How does a small protein grip a surface that is mostly polar? This site, on an FHA domain-containing protein from Fusarium, mixes lysines and arginines with small polar side chains and exposed backbone, all of which water already serves well. Our binder is a helical minibinder of 84 residues. Every structure and every effect on binding described here comes from computation, not experiment.

The target: MSVSTYSDDPLEQAGNLASWLVGLGDNDWASYQGSTVEQCKHPGRRERIVGLIKASGIETTGRIAFVFRCRGPFVGTLKPTPRETFPGNIILISQRESPAFYLNGTLTSPGERQEIDGPARIEVGAEEVVFFLATFTKKV

The starting binder: PSEEELREIKQFFREDIDDLFKGAGNSPEILRLRRKAIRILDDLMEEARRRGMPAVEIYDEWEELSDKIFAEKREIRDRLQREQ

This is the structural model for those sequences.
């Protein structure tokens, strides 16, 4: 039996990240593409996402990562900026086990990596506040 | 990048500035910072054209600049909230 002091479990990493994100103030978030989805602008975010990215098996070279906050109810499409393209990844970040967060119509679970090949439909339930990590492929 | 591509990149950065300042109000400090952000963008695009910077470098430089602009905005907003 081996005991690990490192977490390579995406669920645990998502939970740890969620704990940090809930402590941020409203002034740490900015609008994204003119929508009510918000991107984290706290400078510490870049270090804080590394564990989840690695635990999820996402290659870091050539990719851009965002941390988003979304307050429900929300229905909308998530797409990359002009500097990025697909494939992308979306990972729900939440302290709750089953927040009402739907990706292309499918209820998702915290820490589960969901690859996307095109603009993704995001639905967030009423009275939910969710976070999620999104990565996109950098254009050359 | 071509001149067309540079215009598209600049337009994206202008929209990014709008995102950074959405909901920030119109205090003199915020308006001055927004004007500074536009000048920083104009200076970056001129440098990019002059040096023939690849697009990835232009985007990377803007990310650092926009993070600094955001940090200045946050400090102004925090101070103004305390003064109310």
């Amino acid at each position: 039996m081996s005991v690990s002091t490192y977490s390579d479990d995406p669920l645990e990493q998502a939970g740890n990240l969620a704990s940090w994100l809930v402590g941020l103030g409203d002034n740490d978030w900015a609008s994204y593409q003119g929508s009510t989805v918000e991107q984290c602008k706290h400078p510490g975010r870049r270090e804080r996402i590394v564990g989840l990215i690695k635990a999820s098996g996402i290659e870091t070279t050539g990719r851009i990562a965002f941390v988003f906050r979304c307050r429900g109810p929300f229905v909308g499409t998530l797409k990359p900026t002009p500097r990025e393209t697909f494939p992308g990844n979306i990972i729900l970040i939440s302290q709750r086990e089953s927040p009402a967060f739907y990706l292309n119509g499918t209820l998702t679970s915290p820490g589960e990596r969901q690859e996307i090949d095109g603009p993704a439909r995001i639905e967030v339930g009423a009275e939910e506040v969710v976070f999620f990590l999104a990565t996109f492929t950098k254009k050359v | 990048p071509s001149e067309e591509e540079l215009r598209e990149i600049k337009q994206f950065f202008r929209e990014d500035i709008d995102d950074l300042f959405k909901g920030a109000g119109n205090s003199p400090e915020i308006l001055r910072l927004r004007r500074k952000a536009i000048r920083i963008l104009d200076d970056l695009m001129e440098e990019a054209r002059r040096r023939g910077m690849p697009a990835v470098e232009i985007y990377d430089e803007w990310e650092e600049l926009s993070d600094k602009i955001f940090a200045e905005k946050r400090e102004i907003r925090d101070r103004l909230q305390r003064e109310q």

The binder faces the site with helix 1, the following loop and helix 3. Each mutant is made from, and compared with, the incumbent, the best design so far.

Is binding better after changing glutamate 63 to aspartate and aspartate 78 to glutamate? Far better, by prediction, so this mutant becomes the incumbent. On helix 3, Glu63 forms salt bridges with target Arg46 and Arg83, while the shorter Asp63 keeps only Arg83. Position 78 trades a hydrogen bond to target Asn27 for a glancing touch. These contacts do not explain the gain.

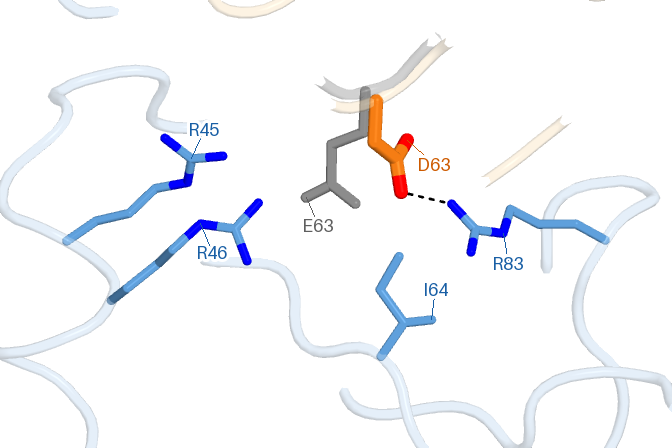
Glutamate 63 to aspartate, with the old side chain gray, the new one orange, and target Arg45, Arg46, Ile64 and Arg83 blue. Here and below, any dashes link polar atoms that lie close in one sampled model; a bond that most other predictions lack is treated as absent in the text.

What consequence do aspartate 19 to asparagine and lysine 22 to arginine have for binding? It is predicted to weaken, and the incumbent stays. Asp19, on helix 1, hydrogen-bonds to target Ser31 and the backbone of Gln33 and Gly34. Asn19 keeps only the Gly34 bond and loses touch with Tyr32. Either loop residue at 22 rests against Ser31, so suspicion falls on the lost carboxylate.

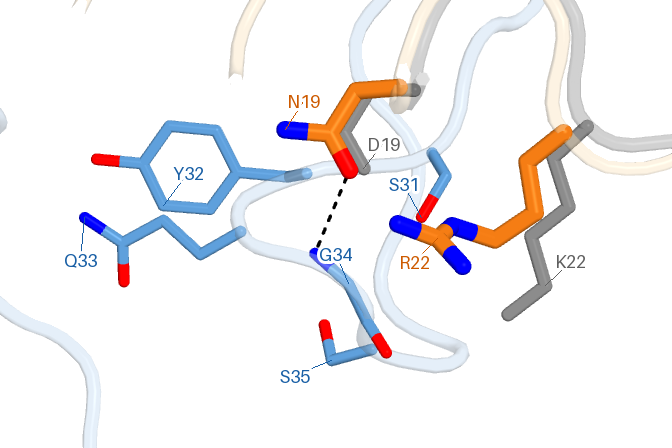
Aspartate 19 to asparagine and lysine 22 to arginine, beside target Ser31 through Ser35.

What do aspartate 63 to leucine and glutamine 81 to isoleucine do to affinity? They lower predicted affinity sharply. Leucine cannot pair with target Arg83 and only grazes Arg46 and Ile64, while Ile81, at the end of helix 3, gives up a hydrogen bond to target Asn27. Either polar loss could matter.

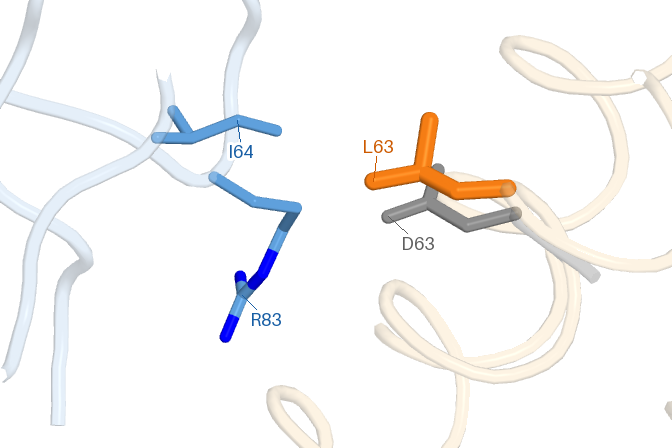
Aspartate 63 to leucine, near target Ile64 and Arg83.

Is phenylalanine 12 to glutamine, with aspartate 63 to serine, an upgrade? More of a predicted sidegrade, so neither edit is kept. On helix 1, Phe12 lies against target Thr81 and Pro82, whereas Gln12 reaches only Pro82. Ser63 loses the bridge to target Arg83, and binder Glu78 comes near the like charge of target Asp28. The contacts leave unclear why this costs so little.

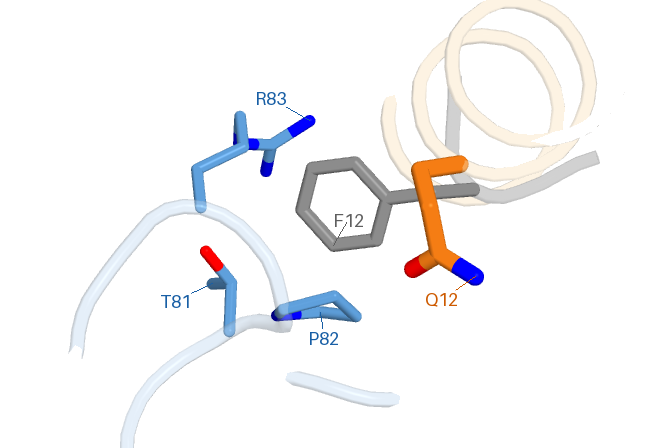
Phenylalanine 12 to glutamine, near target Thr81, Pro82 and Arg83.

Is binding better after aspartate 63 to alanine and phenylalanine 70 to isoleucine, or not? It is predicted to be far worse, and the mutant cannot be placed reliably. In the incumbent, Asp63 pairs with target Arg83, and Phe70, midway along helix 3, spreads over target Asp28, Trp29, Ala30 and Lys41. Isoleucine may cover that patch poorly, though alanine could share the blame.

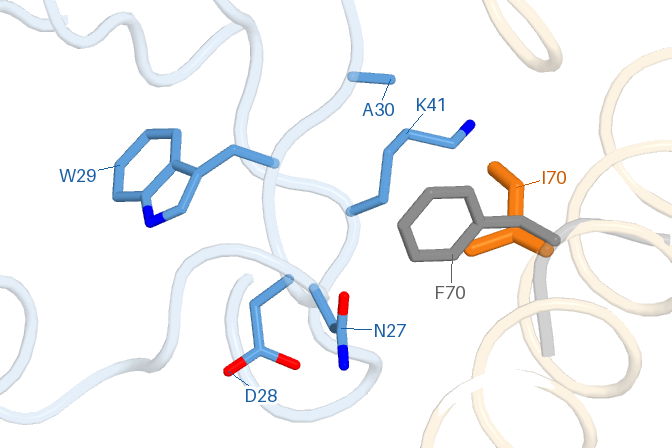
Phenylalanine 70 to isoleucine, laid onto the earlier design's pose, with target Asn27 through Ala30 and Lys41.

What follows for binding from lysine 22 to arginine and arginine 74 to lysine? Modelled binding strengthens, and both edits are carried forward. Position 22 still leans on target Ser31, and position 74, on helix 3, still bridges to target Asp28. Charges and partners are unchanged, so the contacts offer no explanation.

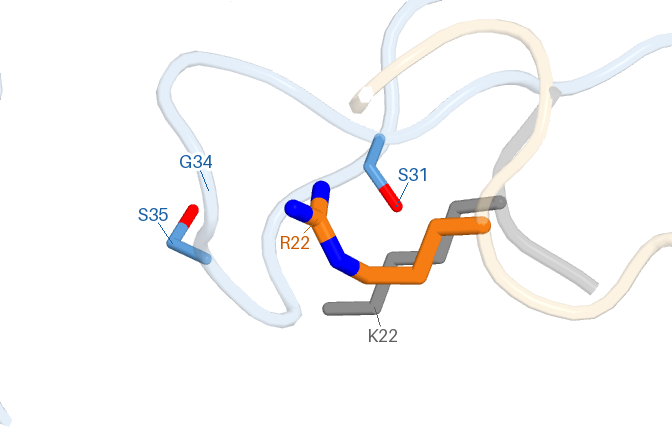
Lysine 22 to arginine, beside target Ser31, Gly34 and Ser35.

What happens to affinity with serine 66 to aspartate and lysine 73 to isoleucine? Computed affinity rises, giving a new incumbent. On helix 3, Ser66 has no lasting partner, but Asp66 forms a salt bridge with target Lys41. Position 73 stays off the target, while binder Phe70 and Arg77 gain contact with target Asn27. The added charge pair is a plausible cause, though it is not tested alone.

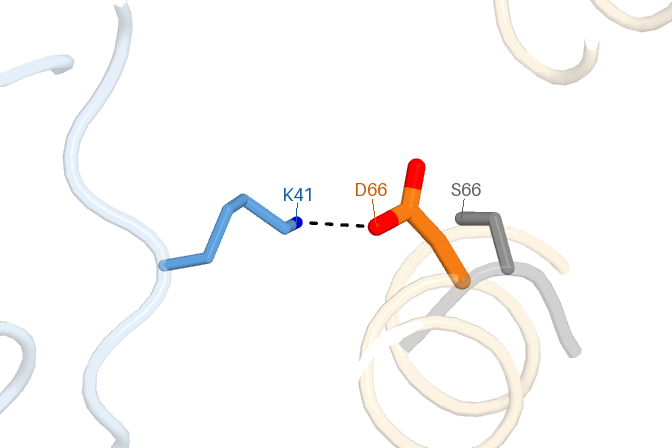
Serine 66 to aspartate, with target Lys41.

Is arginine 22 to glutamine, with arginine 77 to tryptophan, an upgrade? No, a large predicted downgrade, with no dependable bound arrangement. In the incumbent, Arg22 meets target Ser31, and Arg77, on helix 3, meets target Asn27. Both edits remove a long, flexible cation, and we cannot tell which matters more.

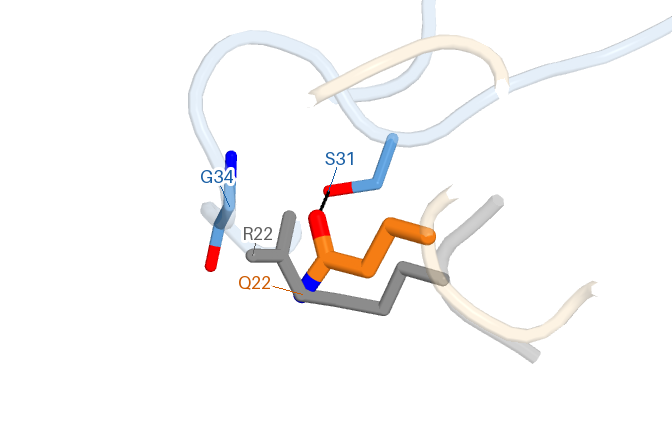
Arginine 22 to glutamine, near target Ser31 and Gly34.

Does binding improve after phenylalanine 13 to leucine and leucine 44 to phenylalanine? It is predicted to, and this mutant takes over as incumbent. Neither position, on helices 1 and 2 respectively, keeps contact with the target before or after. Perhaps exchanging hydrophobic bulk adjusts how the helices fit together, but the interface supplies no answer.

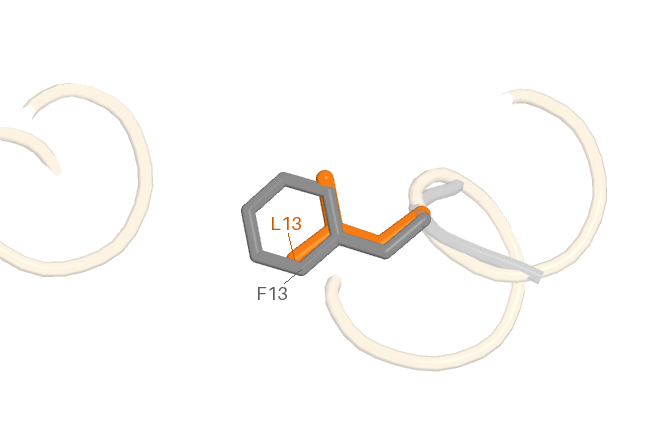
Phenylalanine 13 to leucine, with no target residue close enough to draw.

What consequence do aspartate 60 to alanine and glutamate 78 to lysine have? Predicted binding becomes much weaker. Asp60, on helix 3, bridges target Arg83 and Lys138, and alanine engages neither. Lys78 loses a faint contact with target Asn27, which binder Lys74 now touches. The missing salt bridges are the likelier cause, although the charge reversal may contribute.

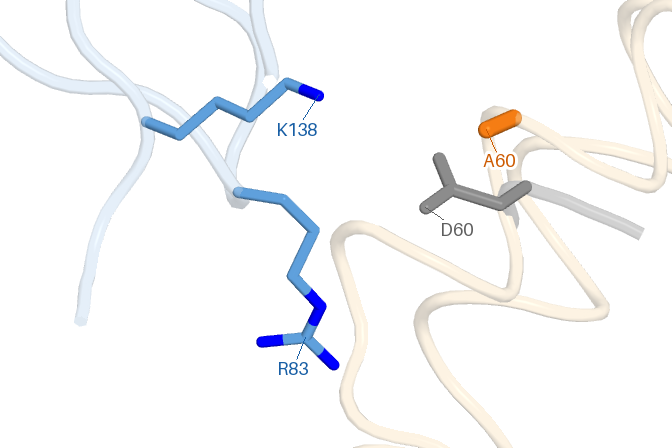
Aspartate 60 to alanine, near target Arg83 and Lys138.

What do valine 56 to glutamine and aspartate 60 to glutamine do to affinity? They lower it, by prediction. Early in helix 3, position 56 exchanges packing against target Lys138 for a hydrogen bond to the backbone of Lys139. Gln60 loses the salt bridges and merely brushes target Arg83. Binder Asp67 also lets go of target Arg45, and Phe70 of target Asn27. The new bond apparently cannot repay these losses.

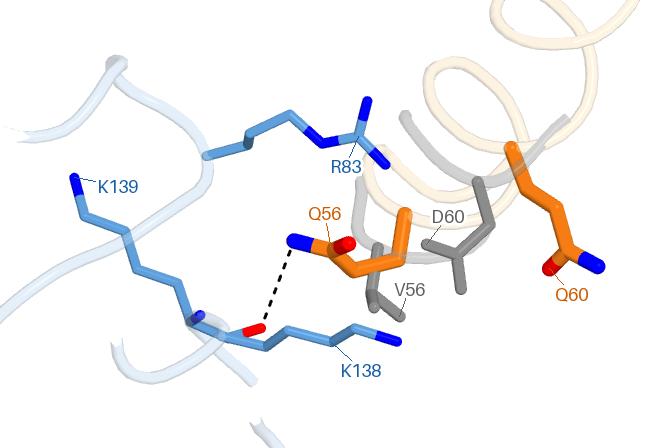
Valine 56 to glutamine and aspartate 60 to glutamine, with target Arg83, Lys138 and Lys139.

Are aspartate 60 to tryptophan and phenylalanine 70 to glutamine an upgrade? No, a steep computed downgrade, leaving the binder's placement uncertain. The mutant removes both the acid serving target Arg83 and Lys138 and the ring covering target Asn27 through Ala30 and Lys41. Either loss might suffice.

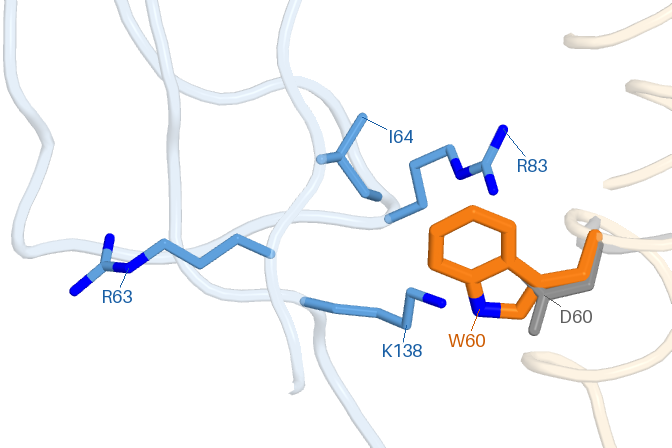
Aspartate 60 to tryptophan, laid onto the earlier design's pose, with target Arg63, Ile64, Arg83 and Lys138.

Is binding better after aspartate 66 to tryptophan and aspartate 67 to lysine? No, it is expected to be far worse, and no trustworthy complex emerges. In the incumbent, both helix 3 acids pair with target Lys41, and Asp67 also holds Arg45 and Arg46. A bulky ring and a positive charge would presumably replace that attraction with crowding and repulsion.

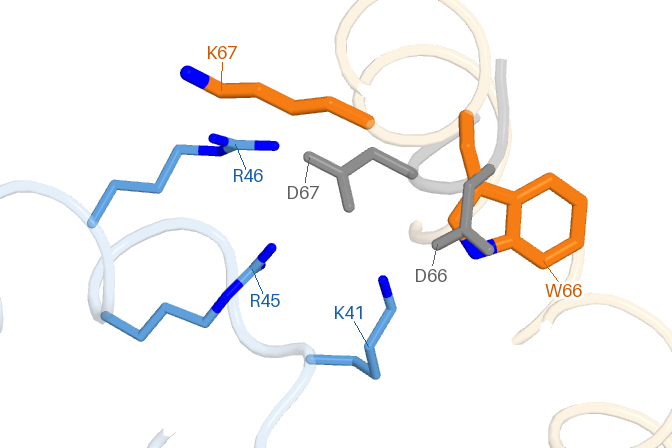
Aspartate 66 to tryptophan and aspartate 67 to lysine, laid onto the earlier design's pose, with target Lys41, Arg45 and Arg46.

How does binding respond to aspartate 19 to asparagine and aspartate 66 to glutamate? Modelled binding weakens. Glu66 preserves the bridge to target Lys41, but Asn19 again loses target Tyr32 and the hydrogen bonds to Ser31 and Gln33. The repetition points toward position 19, where an amide is probably a poorer hydrogen-bond acceptor than a carboxylate.

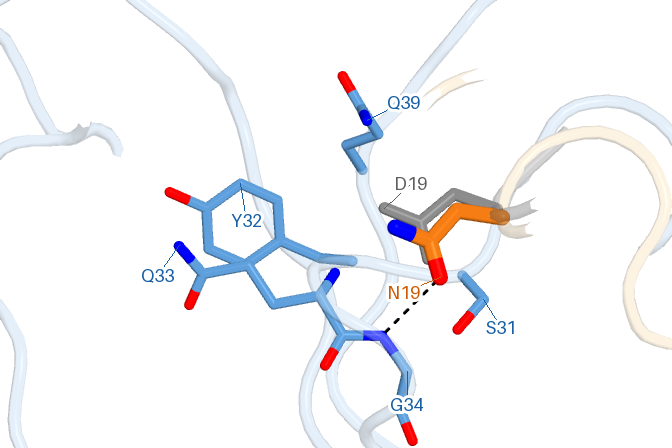
Aspartate 19 to asparagine, beside target Ser31 through Gly34 and Gln39.

What do aspartate 67 to arginine and glutamate 78 to tyrosine do to affinity? Predicted affinity falls steeply, with no settled pose. Glu78 only skims target Asn27, whereas Asp67 engages target Lys41, Arg45 and Arg46. Placing another cation among those is the probable trouble, as with lysine.

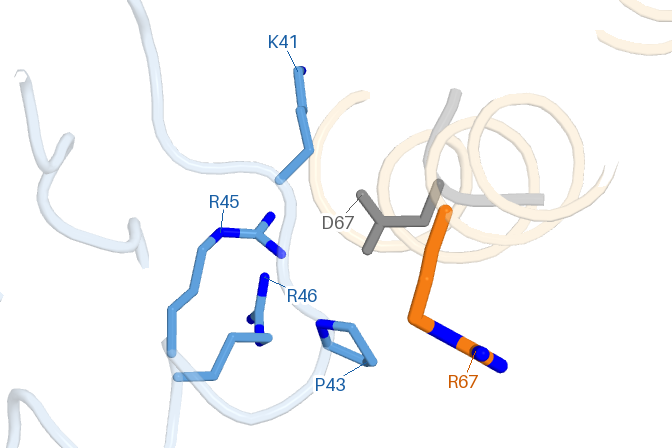
Aspartate 67 to arginine, near target Lys41, Pro43, Arg45 and Arg46.

Is aspartate 19 to tyrosine, with glutamate 64 to glutamine, an upgrade? No, a large predicted downgrade. Tyr19 lies against target Gln33 and Gly34 without aspartate's hydrogen bonds, while position 64, on helix 3, hardly reaches target Arg46 either way. Binder Arg22 gains a bond to the Gly34 backbone, but Asp60 loses target Arg83. Packing seems a poor substitute for hydrogen bonding here.

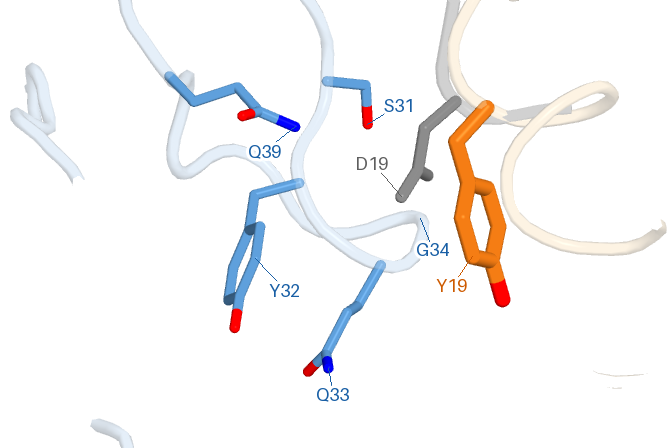
Aspartate 19 to tyrosine, beside target Ser31 through Gly34 and Gln39.

Is binding better after aspartate 63 to histidine and glutamate 78 to tryptophan, or not? It is computed to be far worse, and the bound geometry is unresolved. Rings replace the acid that pairs with target Arg83 and the one that grazes target Asn27. Added bulk, lost negative charge or both may be responsible.

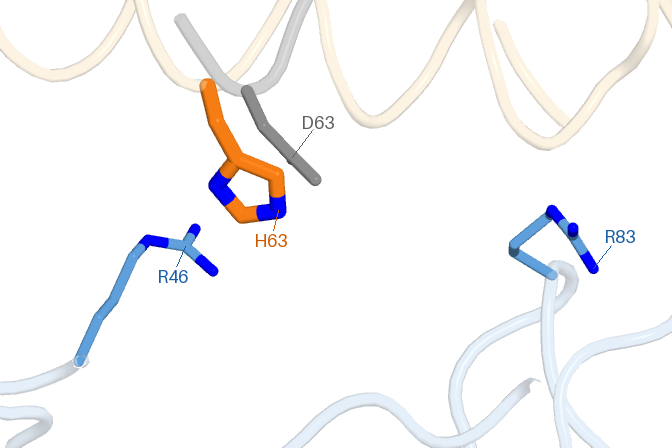
Aspartate 63 to histidine, near target Arg46 and Arg83.

The best design overall is the standing incumbent, carrying Leu13, Arg22, Phe44, Asp63, Asp66, Ile73, Lys74 and Glu78. It is predicted to bind far better than the start, with a confidently modelled interface.

Its sequence: PSEEELREIKQFLREDIDDLFRGAGNSPEILRLRRKAIRILDDFMEEARRRGMPAVEIYDEWDELDDKIFAEIKEIRERLQREQ

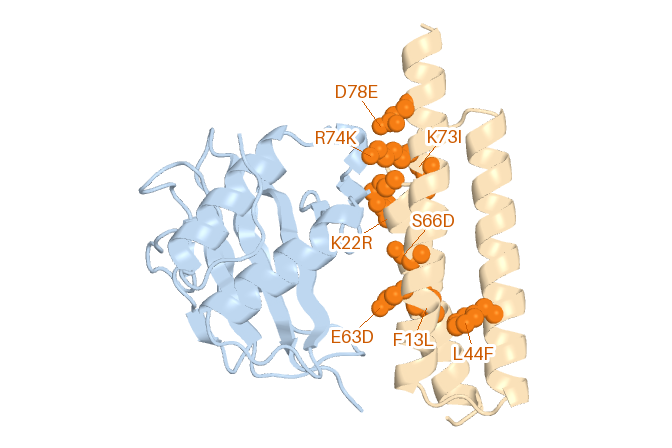
The whole final complex, target pale blue and binder pale orange, with side chains that differ from the start as orange spheres.

So what does this target want? The predictions favor an acidic face on helix 3: Asp60 for target Arg83 and Lys138, Asp66 for Lys41, and Asp67 for Lys41, Arg45 and Arg46. Position 63 seems to suit a short polar side chain, with aspartate retained and serine tolerated in one pairing. They also favor the broad ring of Phe70 over target Asn27 through Ala30, and Asp19 hydrogen-bonding along target Ser31 through Gly34.

Around the rim, binder Arg22 meets target Ser31, Lys74 pairs with target Asp28, and Arg77 and Gln81 hydrogen-bond to target Asn27, while binder Phe12 and Val56 add packing. Because the edits come in pairs, each preference is an inference. With that caution, the predictions argue against neutralizing 19 or 60, placing a positive charge at 67, removing the ring at 70, or putting bulky side chains at 63.